Scientist: A phenylalanine stands out on a strand of our target, fungal prefoldin subunit 1, where a 71-residue minibinder is modelled to dock.

The target sequence is: MSMNNEALQKVFQEISQKKAFAEQQLVIVRQQKVARTREGRMLQLTASEVSSLPSDTKVYEGVGKMFVCTPIPDVQNRLKAESEALTKEMANLEKKEDYLEKTYTNSKNSLEQVLKGAS

The starting binder is: DDDDDKRRFTIVFIYREGGILKPLILNFDVNDDEAEEIIQSVLSLMKNYAKSDEKLEDFLEAFRRLERKYR

A model of the two together, with the target as the first chain:
Amino acid sequence: MSMNNEALQKVFQEISQKKAFAEQQLVIVRQQKVARTREGRMLQLTASEVSSLPSDTKVYEGVGKMFVCTPIPDVQNRLKAESEALTKEMANLEKKEDYLEKTYTNSKNSLEQVLKGAS
Amino acid sequence: DDDDDKRRFTIVFIYREGGILKPLILNFDVNDDEAEEIIQSVLSLMKNYAKSDEKLEDFLEAFRRLERKYR
């Protein structure tokens, strides 16, 4: 009797900790997804502005505290590369979110089953 | 007649703020002499910014003041 009760308390505590961790990590991942989405929109707006410039427009790109006159095609390539990196990071965040959501749901259901069995 | 030789003169800066590349687009309606003055002012501002502890936001504001001076 006491051994079974002690074992149930341990299982309950372990599942609760797993659920709490997943919940905490989900908040972080969702915040990261919001930030990456905003960055992606800004990159698209910047790319749109650059694509509308006359070909002879002087463009200065910041490198540290220096600005360098940079050809428009080079700026466009850099914006494209950064957009591709964000897409990859967003895909990775979506995979992490999916894993954490499943972990949260499974832990929640397991806790509910333990509680039902204890009544 | 001063307005007869004015043209659109555009300068663009691509800068990074918060990890994100952003544009600053400066448009002037100026003659060639004024465009040269603007270029020299821009080069001077960039040189001074590179050598100083000036914050990016103050540097960008200097360009906005320059734009207001000519428009």

Colleague: Every structure and effect here is computed, not measured. Substitutions go into the best binder so far, the parent sequence.

Scientist: Binder Ile11 rests on target Tyr60, and Glu54 has a backbone hydrogen bond to target Lys65. Are isoleucine 11 to phenylalanine and glutamate 54 to arginine tolerated?

Colleague: Yes, with predicted affinity about unchanged, so the parent sequence stays. Phe11 only grazes target Lys58 and Tyr60. Arg54 keeps the bond, presumably because it needs no particular side chain.

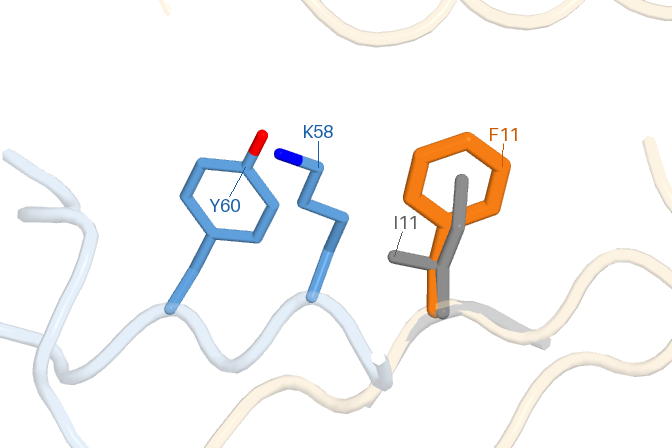
Isoleucine 11 (gray) to phenylalanine (orange), with target Lys58 and Tyr60 (blue). Dashes in these pictures mark polar contacts in a single prediction; only those that persist from model to model count as bonds in the text.

Scientist: Should I expect valine 12 to serine and lysine 47 to asparagine to boost binding? Val12 touches target Leu53 and Val59; Lys47 has no lasting contact.

Colleague: Yes, a boost is predicted, and both carry forward. Ser12 keeps the backbone bonds to target Lys58 and Tyr60, while binder Pro23 and Ile25 gain packing. A smaller residue may let the neighboring strand settle, though either substitution could be responsible.

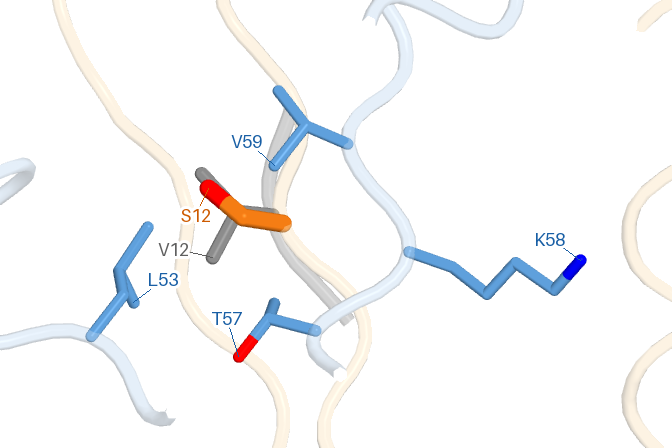
Valine 12 to serine, with target Leu53 and Val59.

Scientist: What happens to affinity with tyrosine 15 to leucine and methionine 46 to leucine? Both original residues touch target Phe67, and Met46 also meets target Tyr60.

Colleague: Predicted affinity falls sharply, with no reliable placement of the binder. The leucines may cover those rings poorly.

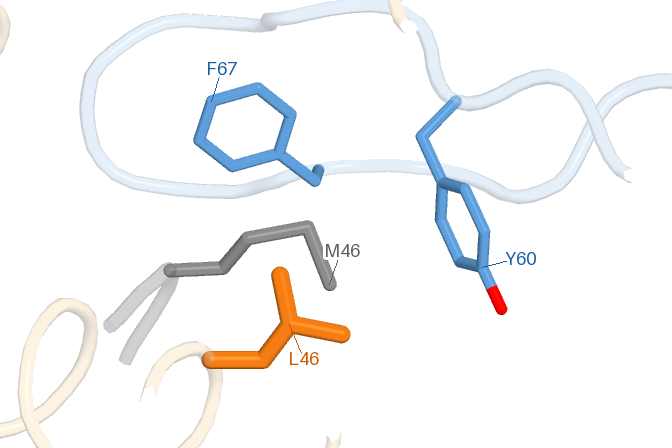
Methionine 46 to leucine, with target Tyr60 and Phe67.

Scientist: Is methionine 46 to leucine tolerated alongside glutamate 54 to alanine, at the backbone link to target Lys65?

Colleague: No, modelled affinity drops. Ala54 keeps that link, but Leu46 loses target Tyr60, suggesting that methionine's reach matters.

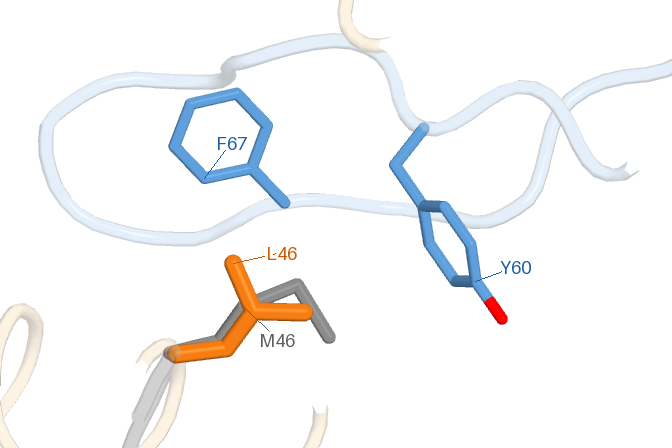
Methionine 46 to leucine, beside target Tyr60 and Phe67.

Scientist: Should I expect a boost from isoleucine 11 to arginine and methionine 46 to threonine, both at contacts with target Tyr60?

Colleague: No, expect a steep decline, with docking left uncertain. Polar side chains probably suit this aromatic patch badly.

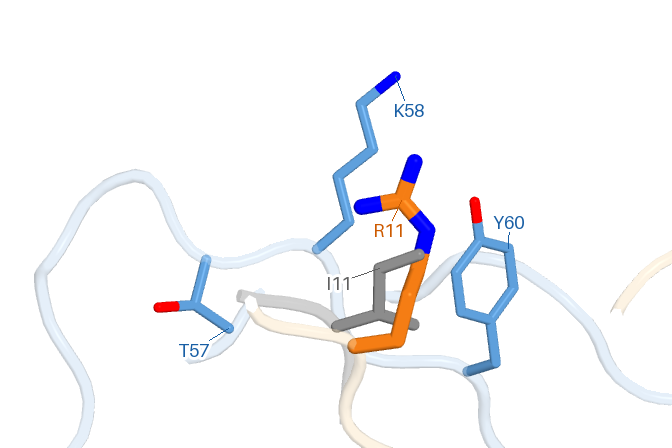
Isoleucine 11 to arginine, with target Thr57, Lys58 and Tyr60.

Scientist: Binder Lys22 lies against target Met42. What happens with lysine 22 to isoleucine plus methionine 46 to leucine?

Colleague: Computed affinity plunges, and no trustworthy arrangement emerges. Every design with Leu46 has declined, which casts suspicion on it, but Ile22 may contribute.

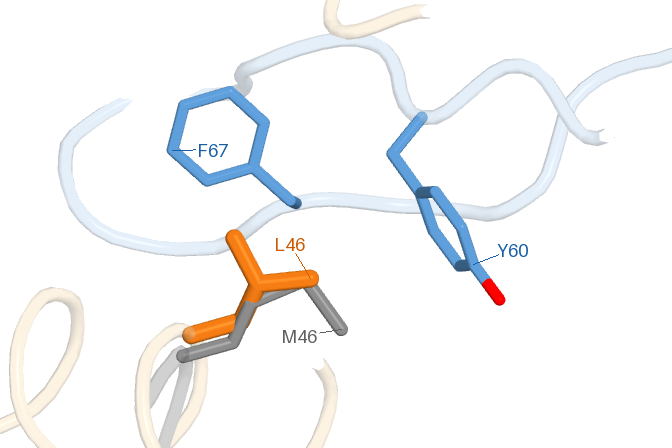
Methionine 46 to leucine, overlaid on the earlier design's pose, with target Tyr60 and Phe67.

Scientist: Is lysine 22 to arginine tolerated with tyrosine 49 to proline? Tyr49 touches target Lys65 and Phe67.

Colleague: No, a large loss is predicted, and the binder's position is unresolved. Proline removes the ring and may disrupt the binder's first helix.

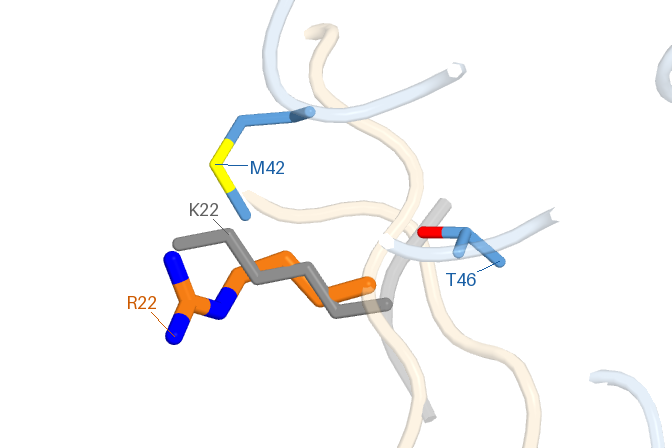
Lysine 22 to arginine, with target Met42 and Thr46.

Scientist: Should isoleucine 20 to lysine and alanine 50 to serine boost binding? Ile20 meets target Glu39, while Ala50 brushes target Lys65 and Met66.

Colleague: No, expect a severe decline, with no dependable structure to explain it. A nearby glutamate apparently doesn't guarantee that lysine fits.

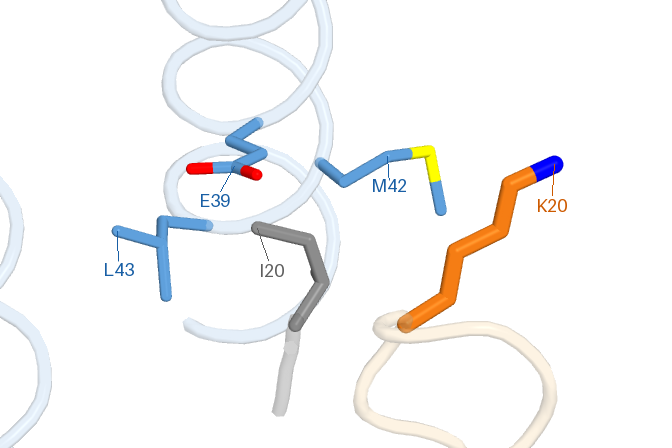
Isoleucine 20 to lysine, with target Glu39, Met42 and Leu43.

Scientist: What happens with leucine 21 to threonine and isoleucine 39 to glutamate? Leu21 sits against target Leu79 and Glu82; Ile39 has no consistent partner.

Colleague: Predicted affinity rises, and this becomes the parent sequence. Thr21 touches target Leu43 and hydrogen-bonds to target Glu82, while binder Glu39 forms a salt bridge with target Lys58. Either polar pairing could explain the gain.

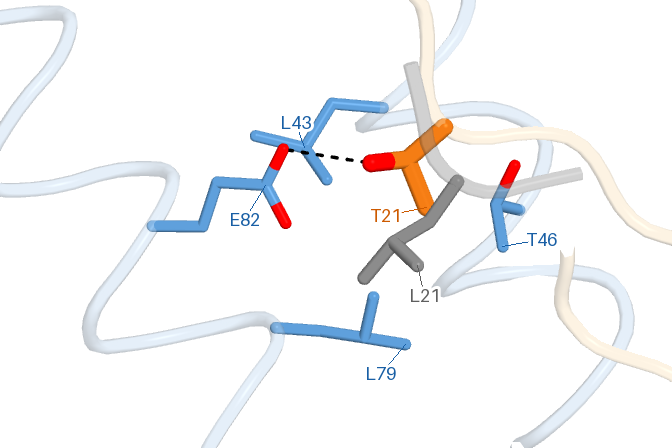
Leucine 21 to threonine, with target Leu43, Thr46, Leu79 and Glu82.

Scientist: Are proline 23 to glutamine and glutamate 39 to tryptophan tolerated? Pro23 touches target Thr46 and Glu49, and binder Glu39 holds that salt bridge.

Colleague: Yes, computed affinity is similar, though neither is kept. Gln23 retains target Thr46, and Trp39 leans on target Tyr60, perhaps offsetting the lost bridge.

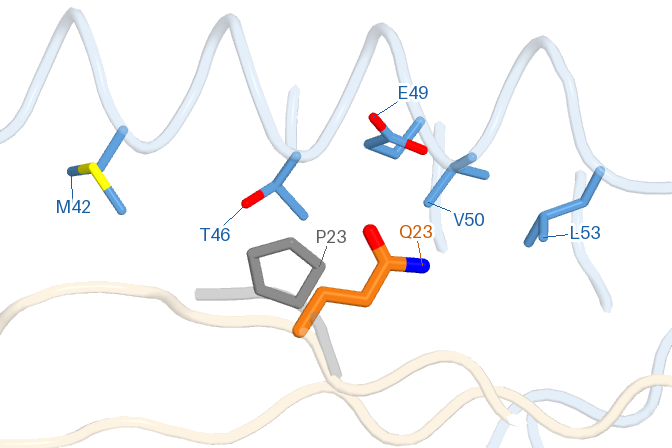
Proline 23 to glutamine, with target Thr46 and Glu49.

Scientist: Should I expect a boost from serine 12 to alanine and isoleucine 20 to leucine? Ser12 now touches target Leu53 and Val59, and Ile20 meets target Met42.

Colleague: Yes, a boost is predicted, and both join the parent sequence. Ala12 keeps the same contacts, while Leu20 spans target Arg38, Glu39 and Met42. That broader packing may help, as may a small nonpolar residue at binder position 12.

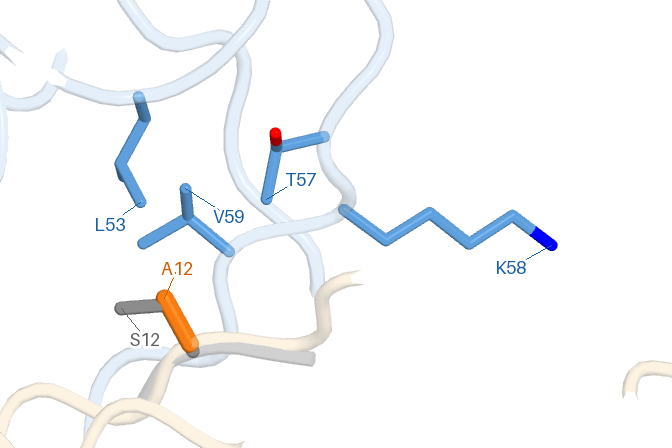
Serine 12 to alanine, with target Leu53 and Val59.

Scientist: What happens with arginine 16 to lysine and aspartate 53 to glutamine? Arg16 forms a salt bridge with target Glu82; Asp53 skims target Lys65.

Colleague: Modelled affinity holds steady, so the parent sequence stands. Both contacts persist, suggesting that either positive residue can supply the bridge.

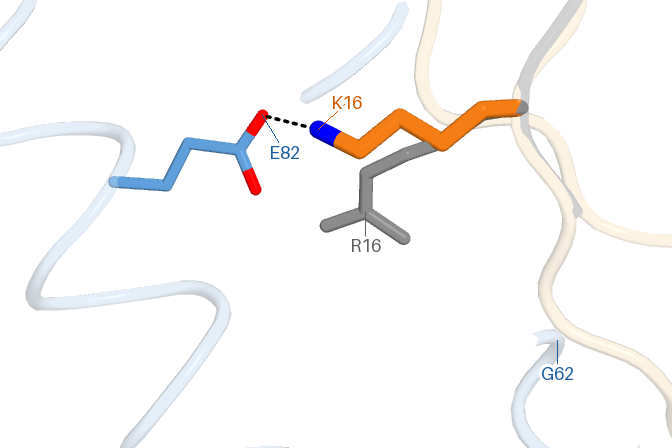
Arginine 16 to lysine, with target Gly62 and Glu82.

Scientist: Are lysine 22 to serine and methionine 46 to alanine tolerated, at the contacts with target Met42 and the target's aromatic pair, respectively?

Colleague: No, predicted affinity drops. Ser22 still meets target Met42, but Ala46 reaches neither ring, which is the likelier cause.

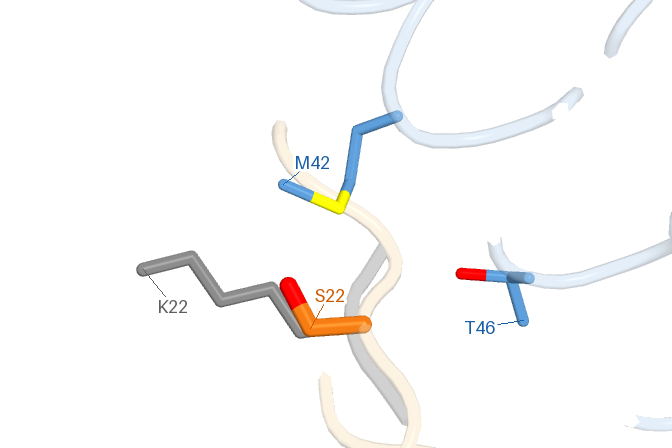
Lysine 22 to serine, with target Met42 and Thr46.

Scientist: Should isoleucine 11 to valine and phenylalanine 59 to asparagine boost binding? Ile11 touches target Tyr60, and Phe59 touches target Phe67.

Colleague: No, expect no real change, and neither is retained. Val11 keeps its contact. Asn59 hardly reaches target Phe67, but binder Phe63 now meets that ring, possibly compensating.

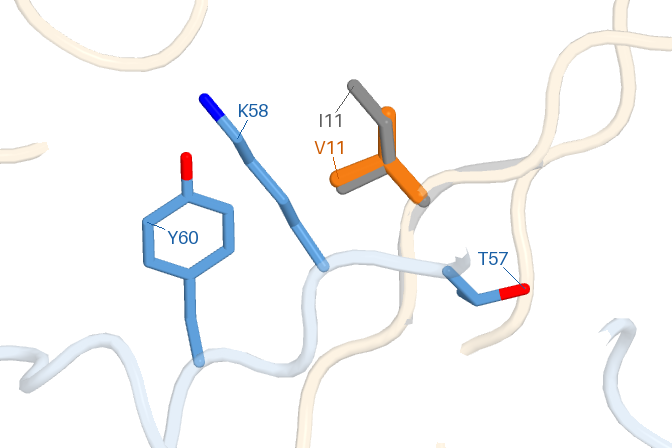
Isoleucine 11 to valine, with target Thr57, Lys58 and Tyr60.

Scientist: What happens with phenylalanine 13 to methionine and glutamate 39 to glutamine? Phe13 covers target Tyr60 and Phe67; binder Glu39 pairs with target Lys58.

Colleague: Computed affinity stays level, leaving the parent sequence in place. Met13 keeps only target Phe67 and the salt bridge goes, but binder Leu43 picks up target Tyr60, which may make up the difference.

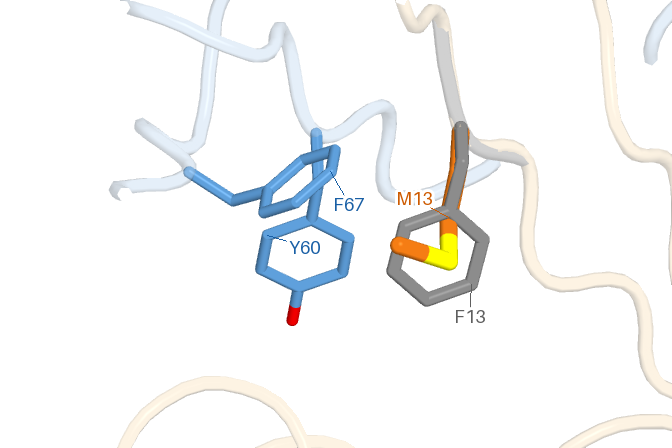
Phenylalanine 13 to methionine, with target Tyr60 and Phe67.

Scientist: Are isoleucine 25 to histidine and tyrosine 49 to glutamate tolerated? Ile25 rests on target Glu49 and Leu53, and Tyr49 on target Lys65 and Phe67.

Colleague: No, the predicted loss is large. His25 keeps its packing and adds a hydrogen bond to target Glu49. However, the binder's new glutamate makes no lasting contact, its loop releases target Lys65, and its Arg16 loses the salt bridge. Removing the tyrosine probably loosens the interface.

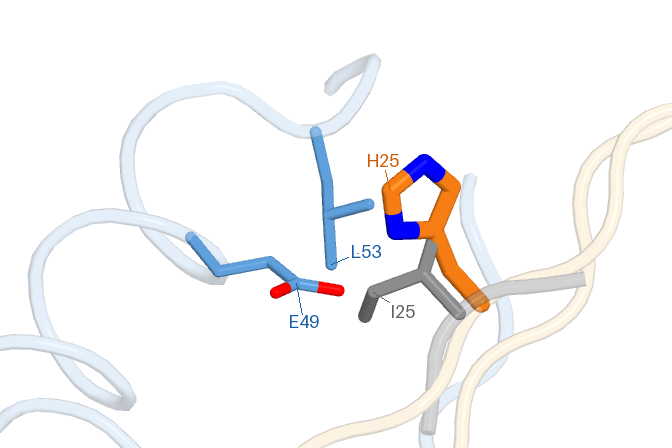
Isoleucine 25 to histidine, with target Glu49 and Leu53.

Scientist: Should I expect a boost from leucine 20 to phenylalanine and alanine 50 to serine? Leu20 spans target Arg38, Glu39 and Met42; Ala50 grazes target Lys65 and Met66.

Colleague: No, expect about the same binding and contacts, so neither is adopted. Since Ser50 is tolerated here, Lys20 probably caused the earlier decline, although the parent sequence differed.

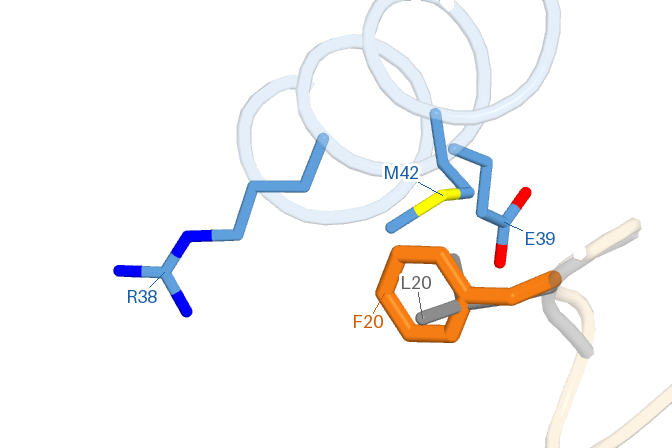
Leucine 20 to phenylalanine, with target Arg38, Glu39 and Met42.

Scientist: Which design is best overall?

Colleague: The one combining valine 12 to alanine, isoleucine 20 to leucine, leucine 21 to threonine, isoleucine 39 to glutamate and lysine 47 to asparagine. Its predicted binding is far better than the starting binder's, and its interface is modelled with confidence.

Its sequence is: DDDDDKRRFTIAFIYREGGLTKPLILNFDVNDDEAEEIEQSVLSLMNNYAKSDEKLEDFLEAFRRLERKYR

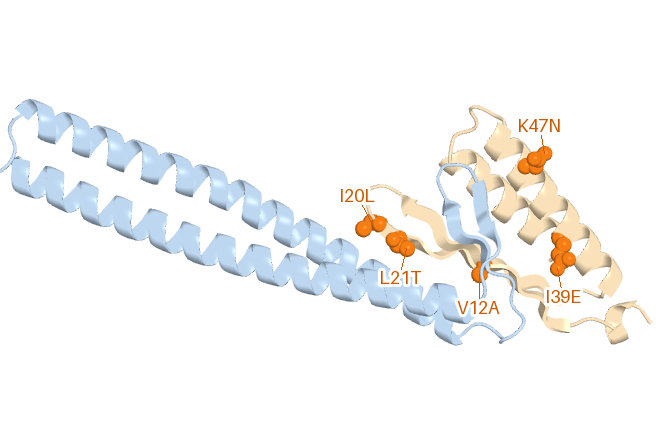
The final complex, with the target pale blue, the binder pale orange and side chains that differ from the start as orange spheres.

Scientist: What does this target want from a binder?

Colleague: The predictions favor a strand whose positions 12 and 14 pair with the backbone of target Lys58, Tyr60 and Gly62, with a small side chain at 12. They also favor covering target Tyr60 and Phe67, with the binder's long, flexible Met46 reaching both rings and its Tyr49 meeting target Phe67 and Lys65.

Along the target's helices, they favor a sizeable hydrophobic residue at binder position 20, with threonine at 21 and a positive charge at 16 facing target Glu82. Glutamate at binder position 39 can pair with target Lys58 but appears replaceable. Because substitutions come in pairs, these individual roles are inferences. The predictions argue most against shortening or branching binder Met46, replacing binder Tyr49 with proline or glutamate, and putting lysine at binder position 20.